User: The target is a serine hydrolase family protein.

Target sequence: MVKTLIVPGLFGSGEGHWQRHWLVDHPEATLVEQGDWSRPALAAWRSALEAEIARHRAVDIVAHSLGCLLIAGLGGRPIADRVQGVLLVAPCDLEETERLHPGVIDFGAMPRRRLSFPSLVVGSLNDPYMRFDRLRALCERWGSRLIDLGHAGHINIASGFGRWPGGYDLLRVLHGMAKGATPAMPVRQSERSAPTSRQRPFP

Starting binder sequence: MSKKELAKQVGVFMHKMENGEDFMKGEEFKERKKEIKKIASEVLTEEEKKEFLELFEAMIDAYVNGEAEKGFEIYRKILDLLE

A model of the two together, with the target as the first chain:
């Protein structure tokens, strides 16, 4: 059974967050622990992530927000050979995040290198941490497929994403992707899965 | 002593309301709310403090009532005030 690493963002994922439900619902899932969730520093967070990946022959990774940038920064590193695929949910823009949380993040520059593993990015049209046009451009650079969830906020508890079964279906979509030669499409996937519920998409 | 420090503390507070359903019911919420009001009294003029507290309480009320978009827009107004 391939391990699924859960990688939270800034301040970790609080009780009731879809990532916490993932850890309960799926015995193959494990949390990547960080020493300080409130003072994200790239070097420390990367060290913890790589140590966890190294414990497994192969992993899938499910990340949120700042955690997505941590994963995207693995491009070109030898440890990335153990990554089978990644689900990157609501990546944040470091410039916008610094604007919203001055002096909190020490994460350097946005990772822009093409990813060496299959990647599925989940975006939201009204994410205050990432403009959608910038996310689309980033996915083109990463070579990621982009899923548009519509008006889903930051895809967190406040935007209605506590328990999120749709995420489990997206991991299956990721597994169905060939090792991708095709970058993420710049088009919207326009309500394929849940036109009837924006707050809690149903697969 | 700075408005920047106050903005940082409000941002952490807002983010925890966005990402921690039990945060608003716990002791950390009460402690952080109290500390933020204390910092505001130390770094803001009396006039600024009145406006800040009005926005801060409105932001909290919005999140408590499940109106996260409204809460976040008020947070942006707080950041503008503290610039």
């Amino acid at each position: 059974m391939v391990k699924t690493l859960i990688v939270p963002g800034l301040f970790g994922s609080g009780e009731g967050h879809w990532q916490r439900h993932w850890l309960v619902d799926h015995p193959e899932a494990t949390l990547v622990e960080q020493g300080d969730w409130s003072r994200p520093a790239l070097a420390a967070w990367r060290s913890a992530l790589e140590a966890e990946i190294a414990r497994h022959r192969a992993v899938d990774i499910v990340a949120h927000s700042l955690g997505c940038l941590l994963i995207a920064g693995l491009g070109g590193r030898p440890i990335a050979d153990r990554v089978q695929g990644v689900l990157l949910v609501a990546p944040c823009d470091l410039e916008e995040t610094e604007r919203l949380h001055p002096g909190v993040i020490d994460f350097g520059a946005m990772p822009r290198r093409r990813l060496s593993f299959p990647s599925l990015v989940v975006g939201s049209l009204n994410d205050p941490y990432m403009r959608f046009d910038r996310l689309r451009a980033l996915c083109e650079r990463w070579g990621s497929r982009l899923i548009d969830l519509g008006h889903a906020g930051h895809i967190n508890i406040a935007s209605g994403f506590g328990r999120w079964p749709g995420g489990y279906d997206l991991l299956r979509v990721l597994h169905g992707m060939a090792k991708g030669a095709t970058p993420a499409m710049p088009v919207r996937q326009s309500e394929r899965s849940a036109p009837t519920s924006r707050q809690r998409p149903f697969p | 002593m700075s408005k920047k420090e106050l903005a940082k503390q409000v941002g952490v507070f807002m983010h925890k309301m966005e990402n921690g359903e039990d945060f608003m019911k716990g002791e950390e919420f009460k402690e952080r709310k109290k500390e933020i009001k204390k910092i505001a009294s130390e770094v803001l003029t009396e006039e600024e403090k009145k406006e800040f507290l009005e926005l801060f309480e409105a932001m909290i009320d919005a999140y408590v009532n499940g109106e996260a978009e409204k809460g976040f827009e008020i947070y942006r107004k707080i950041l503008d005030l503290l610039e």

Model: Every structure and every effect on binding discussed here comes from computational prediction, not measurement.

User: The binder's Glu18, in helix 1, hydrogen-bonds to the target's Asn156 and meets Ala158 through packing and a backbone hydrogen bond. What does Glu18Leu do?

Model: It is predicted to bind far worse, so the starting design remains the reference. Leucine keeps both Ala158 contacts, but the Asn156 bond disappears and the binder's Ala68 comes off Ala158. The polar side chain probably helps anchor this target loop.

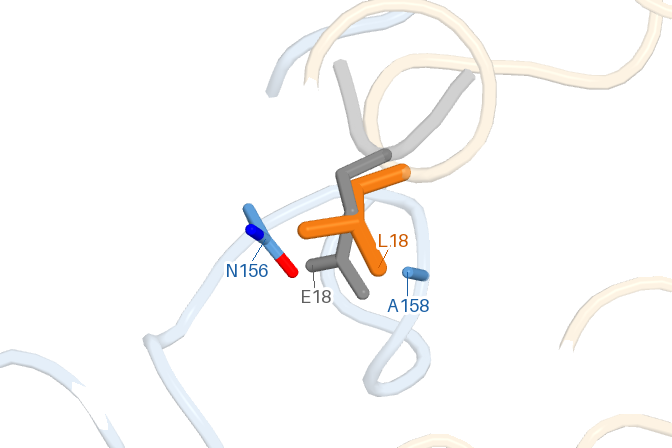
Glu18Leu beside Asn156 and Ala158, with the old side chain gray, the new one orange and target residues blue. The close-ups each come from a single predicted structure, whose polar contacts are dashed; a bond that most other predictions lack is treated as absent in the text.

User: Asp22, in a binder loop, has no stable contact with the target. What about Asp22Asn?

Model: Predicted affinity increases, and this becomes the reference. Asn22 hydrogen-bonds to the target's Glu15. The binder's Glu21 also engages Glu15 and Gly16, and its Asn19 settles against Asn156. Removing a negative charge near a glutamate plausibly lets the loop approach.

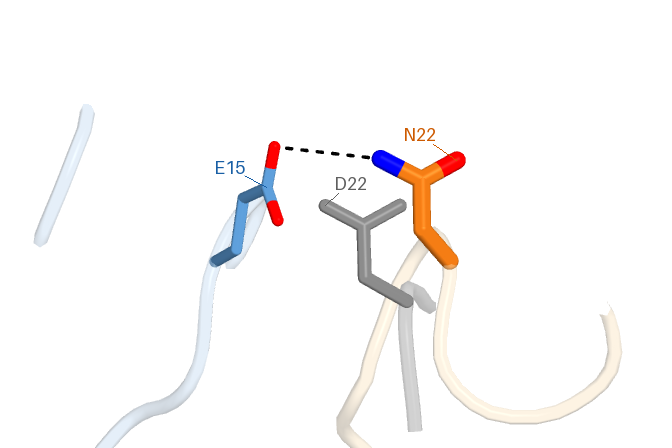
Asp22Asn with the target's Glu15.

User: Glu67, in another binder loop, also lacks a lasting contact. How does Glu67Asp fare?

Model: The substitution is predicted to be neutral and is not kept. Aspartate makes no consistent contact either, so shortening this side chain seems to matter little.

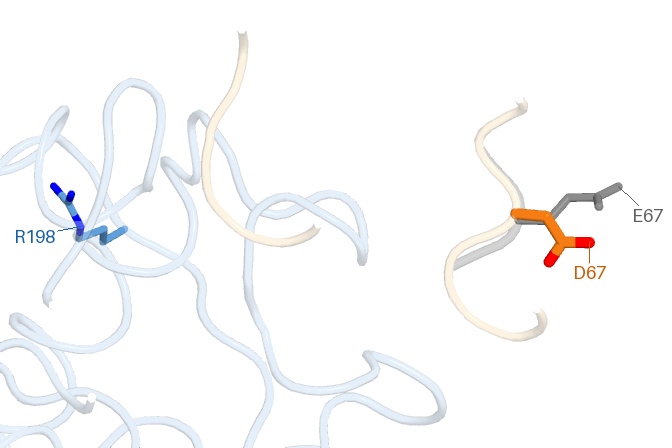
Glu67Asp with the target's Arg198.

User: Arg76, in the binder's helix 4, only grazes the target's Leu100 and Pro128. What happens with Arg76Asn?

Model: Predicted binding is weaker, and the reference stands. Asn76 brushes only Leu100, while the binder's Phe72 loses the target's Tyr129 and its Glu21 loses Gly16. Arginine's length or charge may help seat the helix, though its own faint contacts explain little.

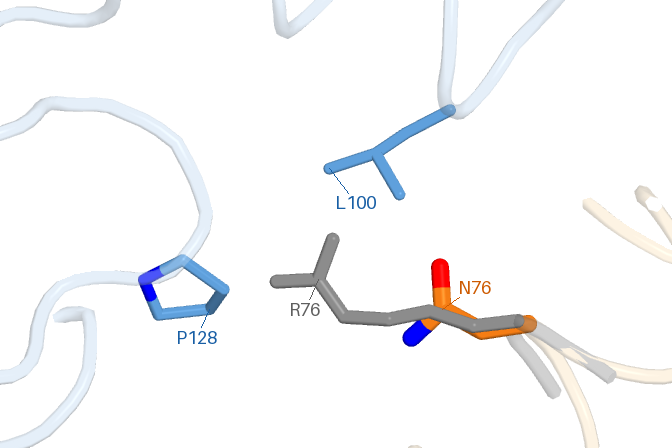
Arg76Asn with the target's Leu100 and Pro128.

User: Asn19, in the binder's helix 1, rests against the target's Asn156. What does Asn19Ile do?

Model: It is predicted to diminish binding sharply and is dropped. Isoleucine only skims the target's Glu15 and Ile157. The binder's Glu18 loses its hydrogen bonds to Asn156 and Ala158, and its His15 loses one to the Leu10 backbone. A branched, nonpolar side chain seems to unsettle this polar network.

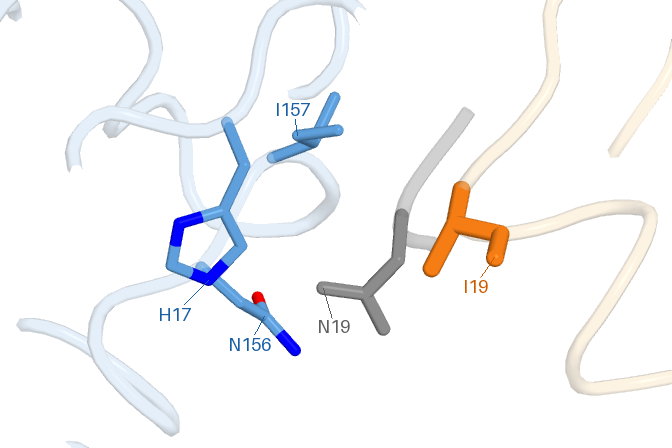
Asn19Ile with the target's His17, Asn156 and Ile157.

User: The binder's Tyr75, in helix 4, hydrogen-bonds to the backbone of the target's Leu100. What follows from Tyr75Ala?

Model: Predicted affinity decreases steeply, so tyrosine stays. Alanine makes no lasting contact, the binder's Phe72 leaves Tyr129, and its Glu21 loses Glu15 and Gly16. A methyl group cannot replace the tyrosine's reach or hydroxyl, and the loss appears to loosen distant contacts too.

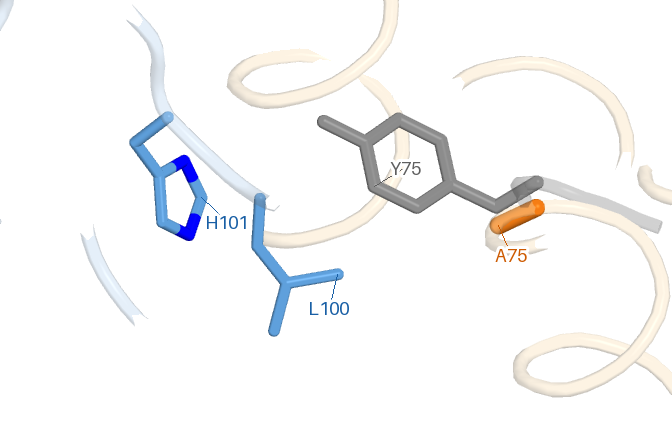
Tyr75Ala with the target's Leu100 and His101.

User: Back at the binder's Asn19, which lies against the target's Asn156, how does Asn19His do?

Model: It is predicted to bind worse and is not adopted. Histidine packs against the target's His17 and Asn156, hydrogen-bonds to Asn156 and makes a backbone bond with Gly14. However, the binder's Phe72 loses Tyr129. The local gains don't explain the result, but the larger ring may shift how the binder sits.

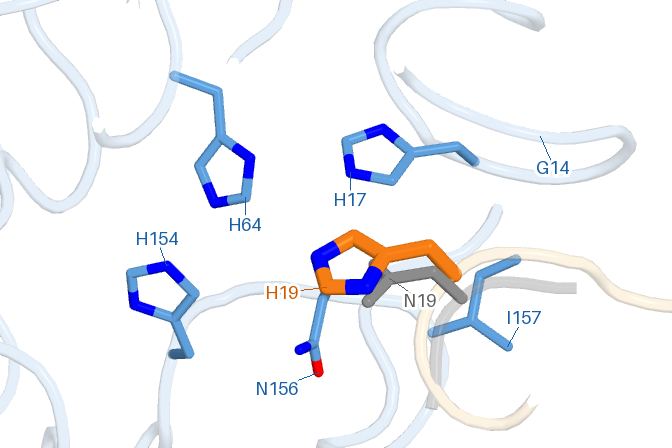
Asn19His with target residues including Gly14, His17 and Asn156.

User: The binder's loop residue Gly20 makes only glancing contact with the target's Glu15 and Ile157. What about Gly20Asp?

Model: This step is predicted to be beneficial, and it joins Asp22Asn in the reference. Asp20 packs against the target's Gly14, while the binder's Asn19 gains contact with His17 and its Glu21 with Glu15. Replacing flexible glycine may steady the loop, apparently outweighing the added negative charge near Glu15.

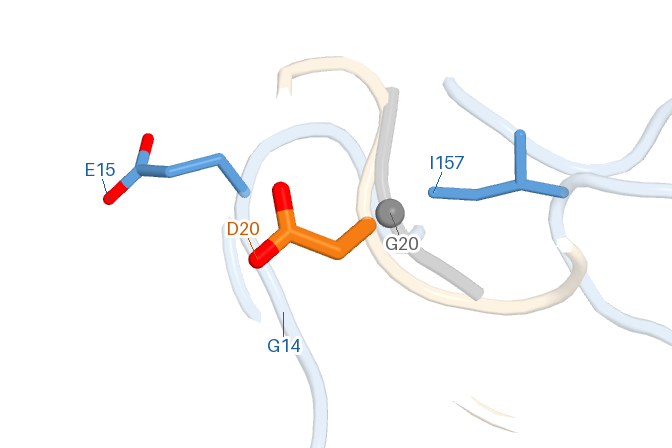
Gly20Asp with the target's Gly14, Glu15 and Ile157.

User: Leu79, in the binder's helix 4, sits against the target's Leu100. What does Leu79Phe do?

Model: Predicted binding is much weaker, so leucine is retained. The ring lies against the target's Arg99 and Pro102 instead of Leu100. The binder's Asp20 gains a hydrogen bond to the Glu15 backbone, but its Lys8 loses Gly103 and its Phe72 loses Tyr129. The ring probably fits poorly where the two leucines meet.

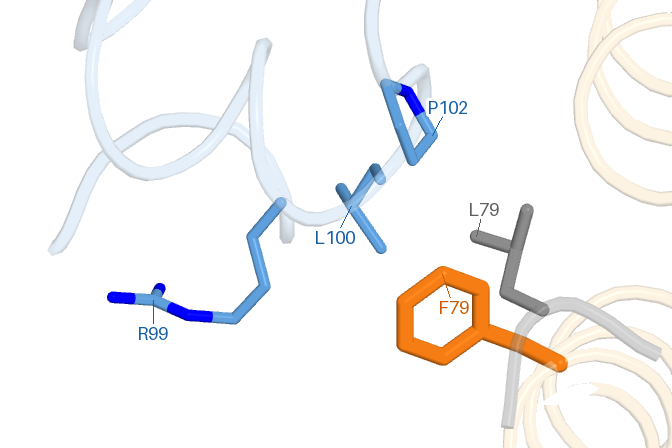
Leu79Phe with the target's Arg99, Leu100 and Pro102.

User: What about Tyr75Lys, replacing the binder tyrosine that bonds to the target's Leu100 backbone?

Model: It is predicted to be strongly deleterious and is discarded. Lysine reaches Leu100 and packs there without the hydrogen bond, and the binder's Glu18 loses its bond to Asn156. Together with the alanine result, this suggests that reach is insufficient without tyrosine's ring and hydroxyl.

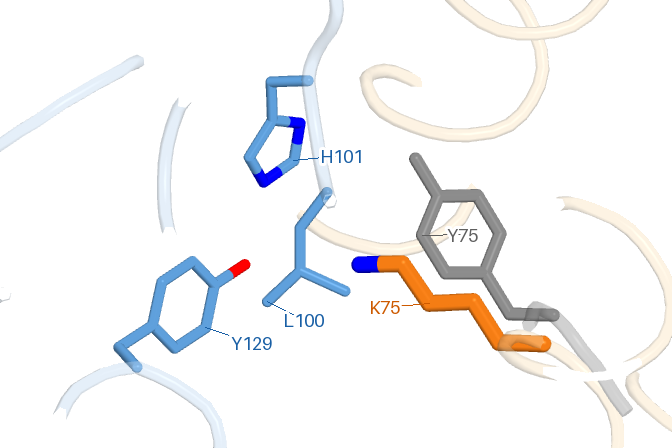
Tyr75Lys with the target's Leu100, His101 and Tyr129.

User: The binder's Asn19 now touches the target's His17 and Asn156 and shares a backbone bond with Gly14. How does Asn19Phe compare?

Model: Predicted affinity decreases, leaving the reference unchanged. Phenylalanine keeps Gly14 and His17 but loses Asn156, and the binder's Phe72 again leaves Tyr129. Since histidine keeps Asn156 and also fares worse, asparagine's compact shape likely matters along with its polarity.

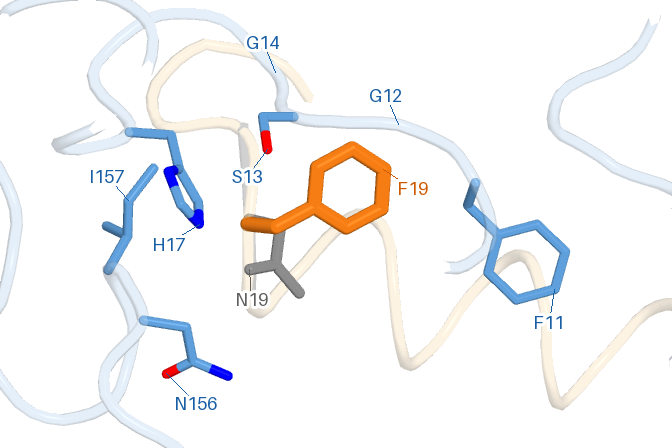
Asn19Phe with target residues including Gly14, His17 and Asn156.

User: What happens with Leu79His, at the binder leucine that packs against the target's Leu100?

Model: The design is predicted to bind far worse and is set aside. Histidine hydrogen-bonds to the Leu100 backbone and touches the target's Pro102, but gives up the packing against Leu100. Both rings lose that contact, which suggests an aliphatic fit is worth more here than a new hydrogen bond.

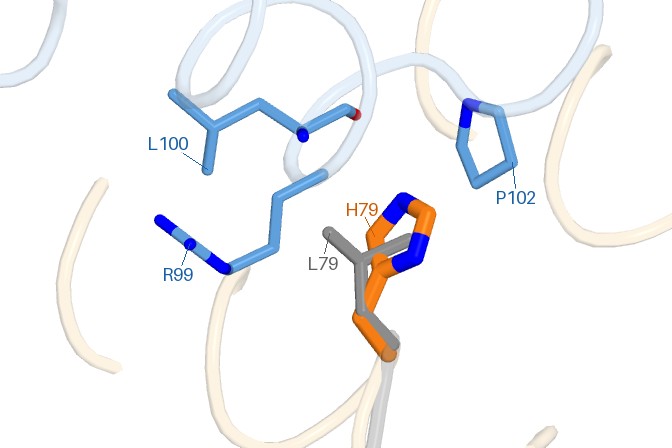
Leu79His with the target's Arg99, Leu100 and Pro102.

User: Lys4, in the binder's helix 1, hardly reaches the target's Pro102 and Gly103. What does Lys4Leu do?

Model: It is predicted to boost binding and is carried into the reference. Leu4 packs against Pro102, and the binder's Tyr75 adds packing against Leu100. Proline's nonpolar ring is probably a better partner for leucine than for a flexible, charged lysine.

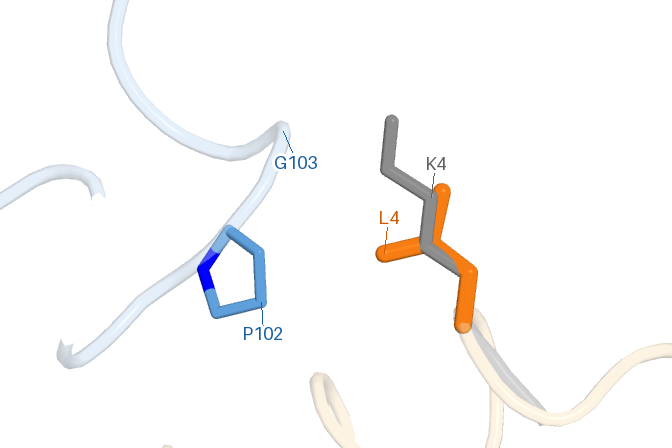
Lys4Leu with the target's Pro102 and Gly103.

User: The binder's Glu18 now hydrogen-bonds to the target's Asn156, shares backbone bonds with Ile157 and Ala158, and packs against Ala158. What about Glu18Ile?

Model: Predicted binding is weaker, so glutamate stays. Isoleucine holds on to Ala158 but loses the bonds to Asn156 and Ile157, and the binder's Asn19 comes off Asn156. As with leucine, the likely cost is a side chain that cannot hydrogen-bond.

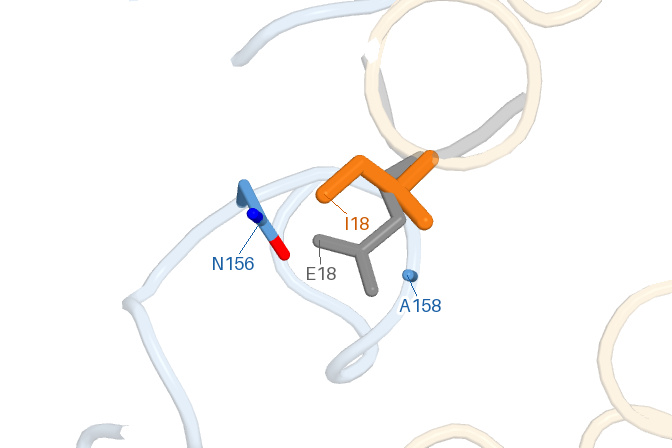
Glu18Ile with the target's Asn156 and Ala158.

User: The binder's Asn22 now only brushes the target's Glu15. How does Asn22Glu fare?

Model: Predicted affinity is essentially unchanged, and asparagine is kept. Glu22 packs against Glu15 despite their like charges. Charge alone may therefore not explain the gain from Asp22Asn: side-chain length or the since-altered loop could matter too.

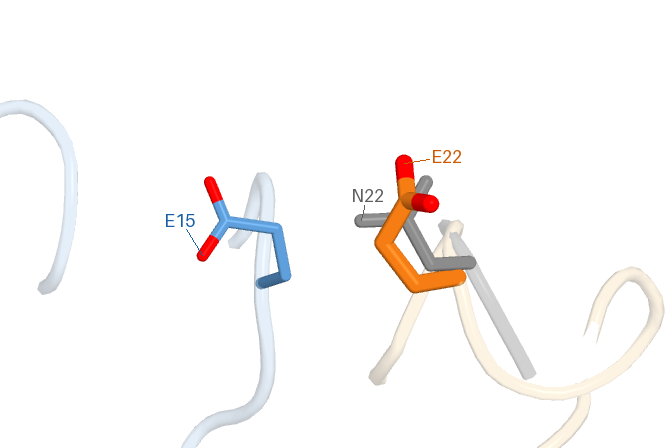
Asn22Glu with the target's Glu15.

User: Glu69, in the binder's helix 4, hydrogen-bonds to the target's Asn126. What does Glu69Ser do?

Model: It is predicted to be neutral, and the reference holds. Serine makes no lasting contact, so the Asn126 bond appears dispensable, perhaps because water can satisfy the same groups.

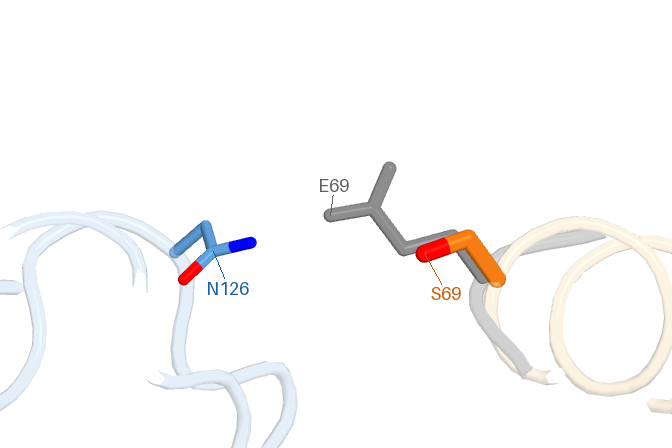
Glu69Ser with the target's Asn126.

User: Which design is best overall?

Model: The one carrying Lys4Leu + Gly20Asp + Asp22Asn, which is predicted to bind far better than the start, with a confidently modelled interface.

Final binder sequence: MSKLELAKQVGVFMHKMENDENFMKGEEFKERKKEIKKIASEVLTEEEKKEFLELFEAMIDAYVNGEAEKGFEIYRKILDLLE

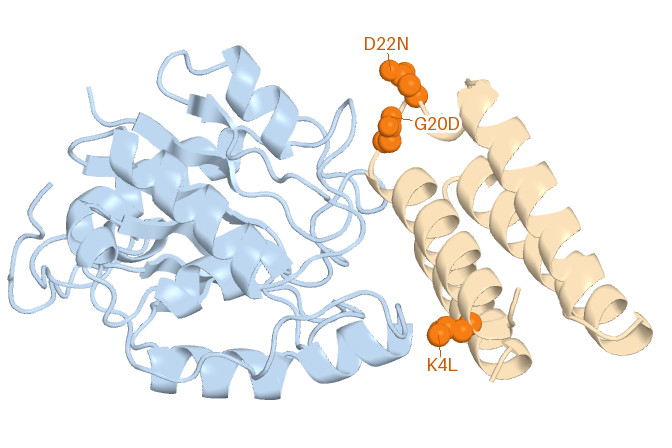
The whole final complex, with the target pale blue, the binder pale orange and the side chains that differ from the start as orange spheres.

User: What does this target want from a binder?

Model: Around the target's Leu100 and Pro102, the predictions favor well-fitted nonpolar packing from binder leucines at 4 and 79, with Tyr75 bonding to the Leu100 backbone. They also favor Arg76, which forms a salt bridge with the target's Glu96 in the final model. The binder's Phe72 covers Leu100, Pro128 and Tyr129, its Val12 and His15 meet Phe11, and its Lys8 meets Gly103 and Val104, though these four positions are not varied.

Along the target's Gly14 to His17 and Asn156 to Ala158, the predictions favor polar binder residues: glutamate at 18, compact asparagine at 19, aspartate over glycine at 20, and asparagine or glutamate at 22. Positions 67 and 69 tolerate the substitutions tried.

They argue against aliphatic residues at 18, branched or ring-bearing residues at 19, rings at 79, and giving up Tyr75 or Arg76, even when a replacement offers a new contact.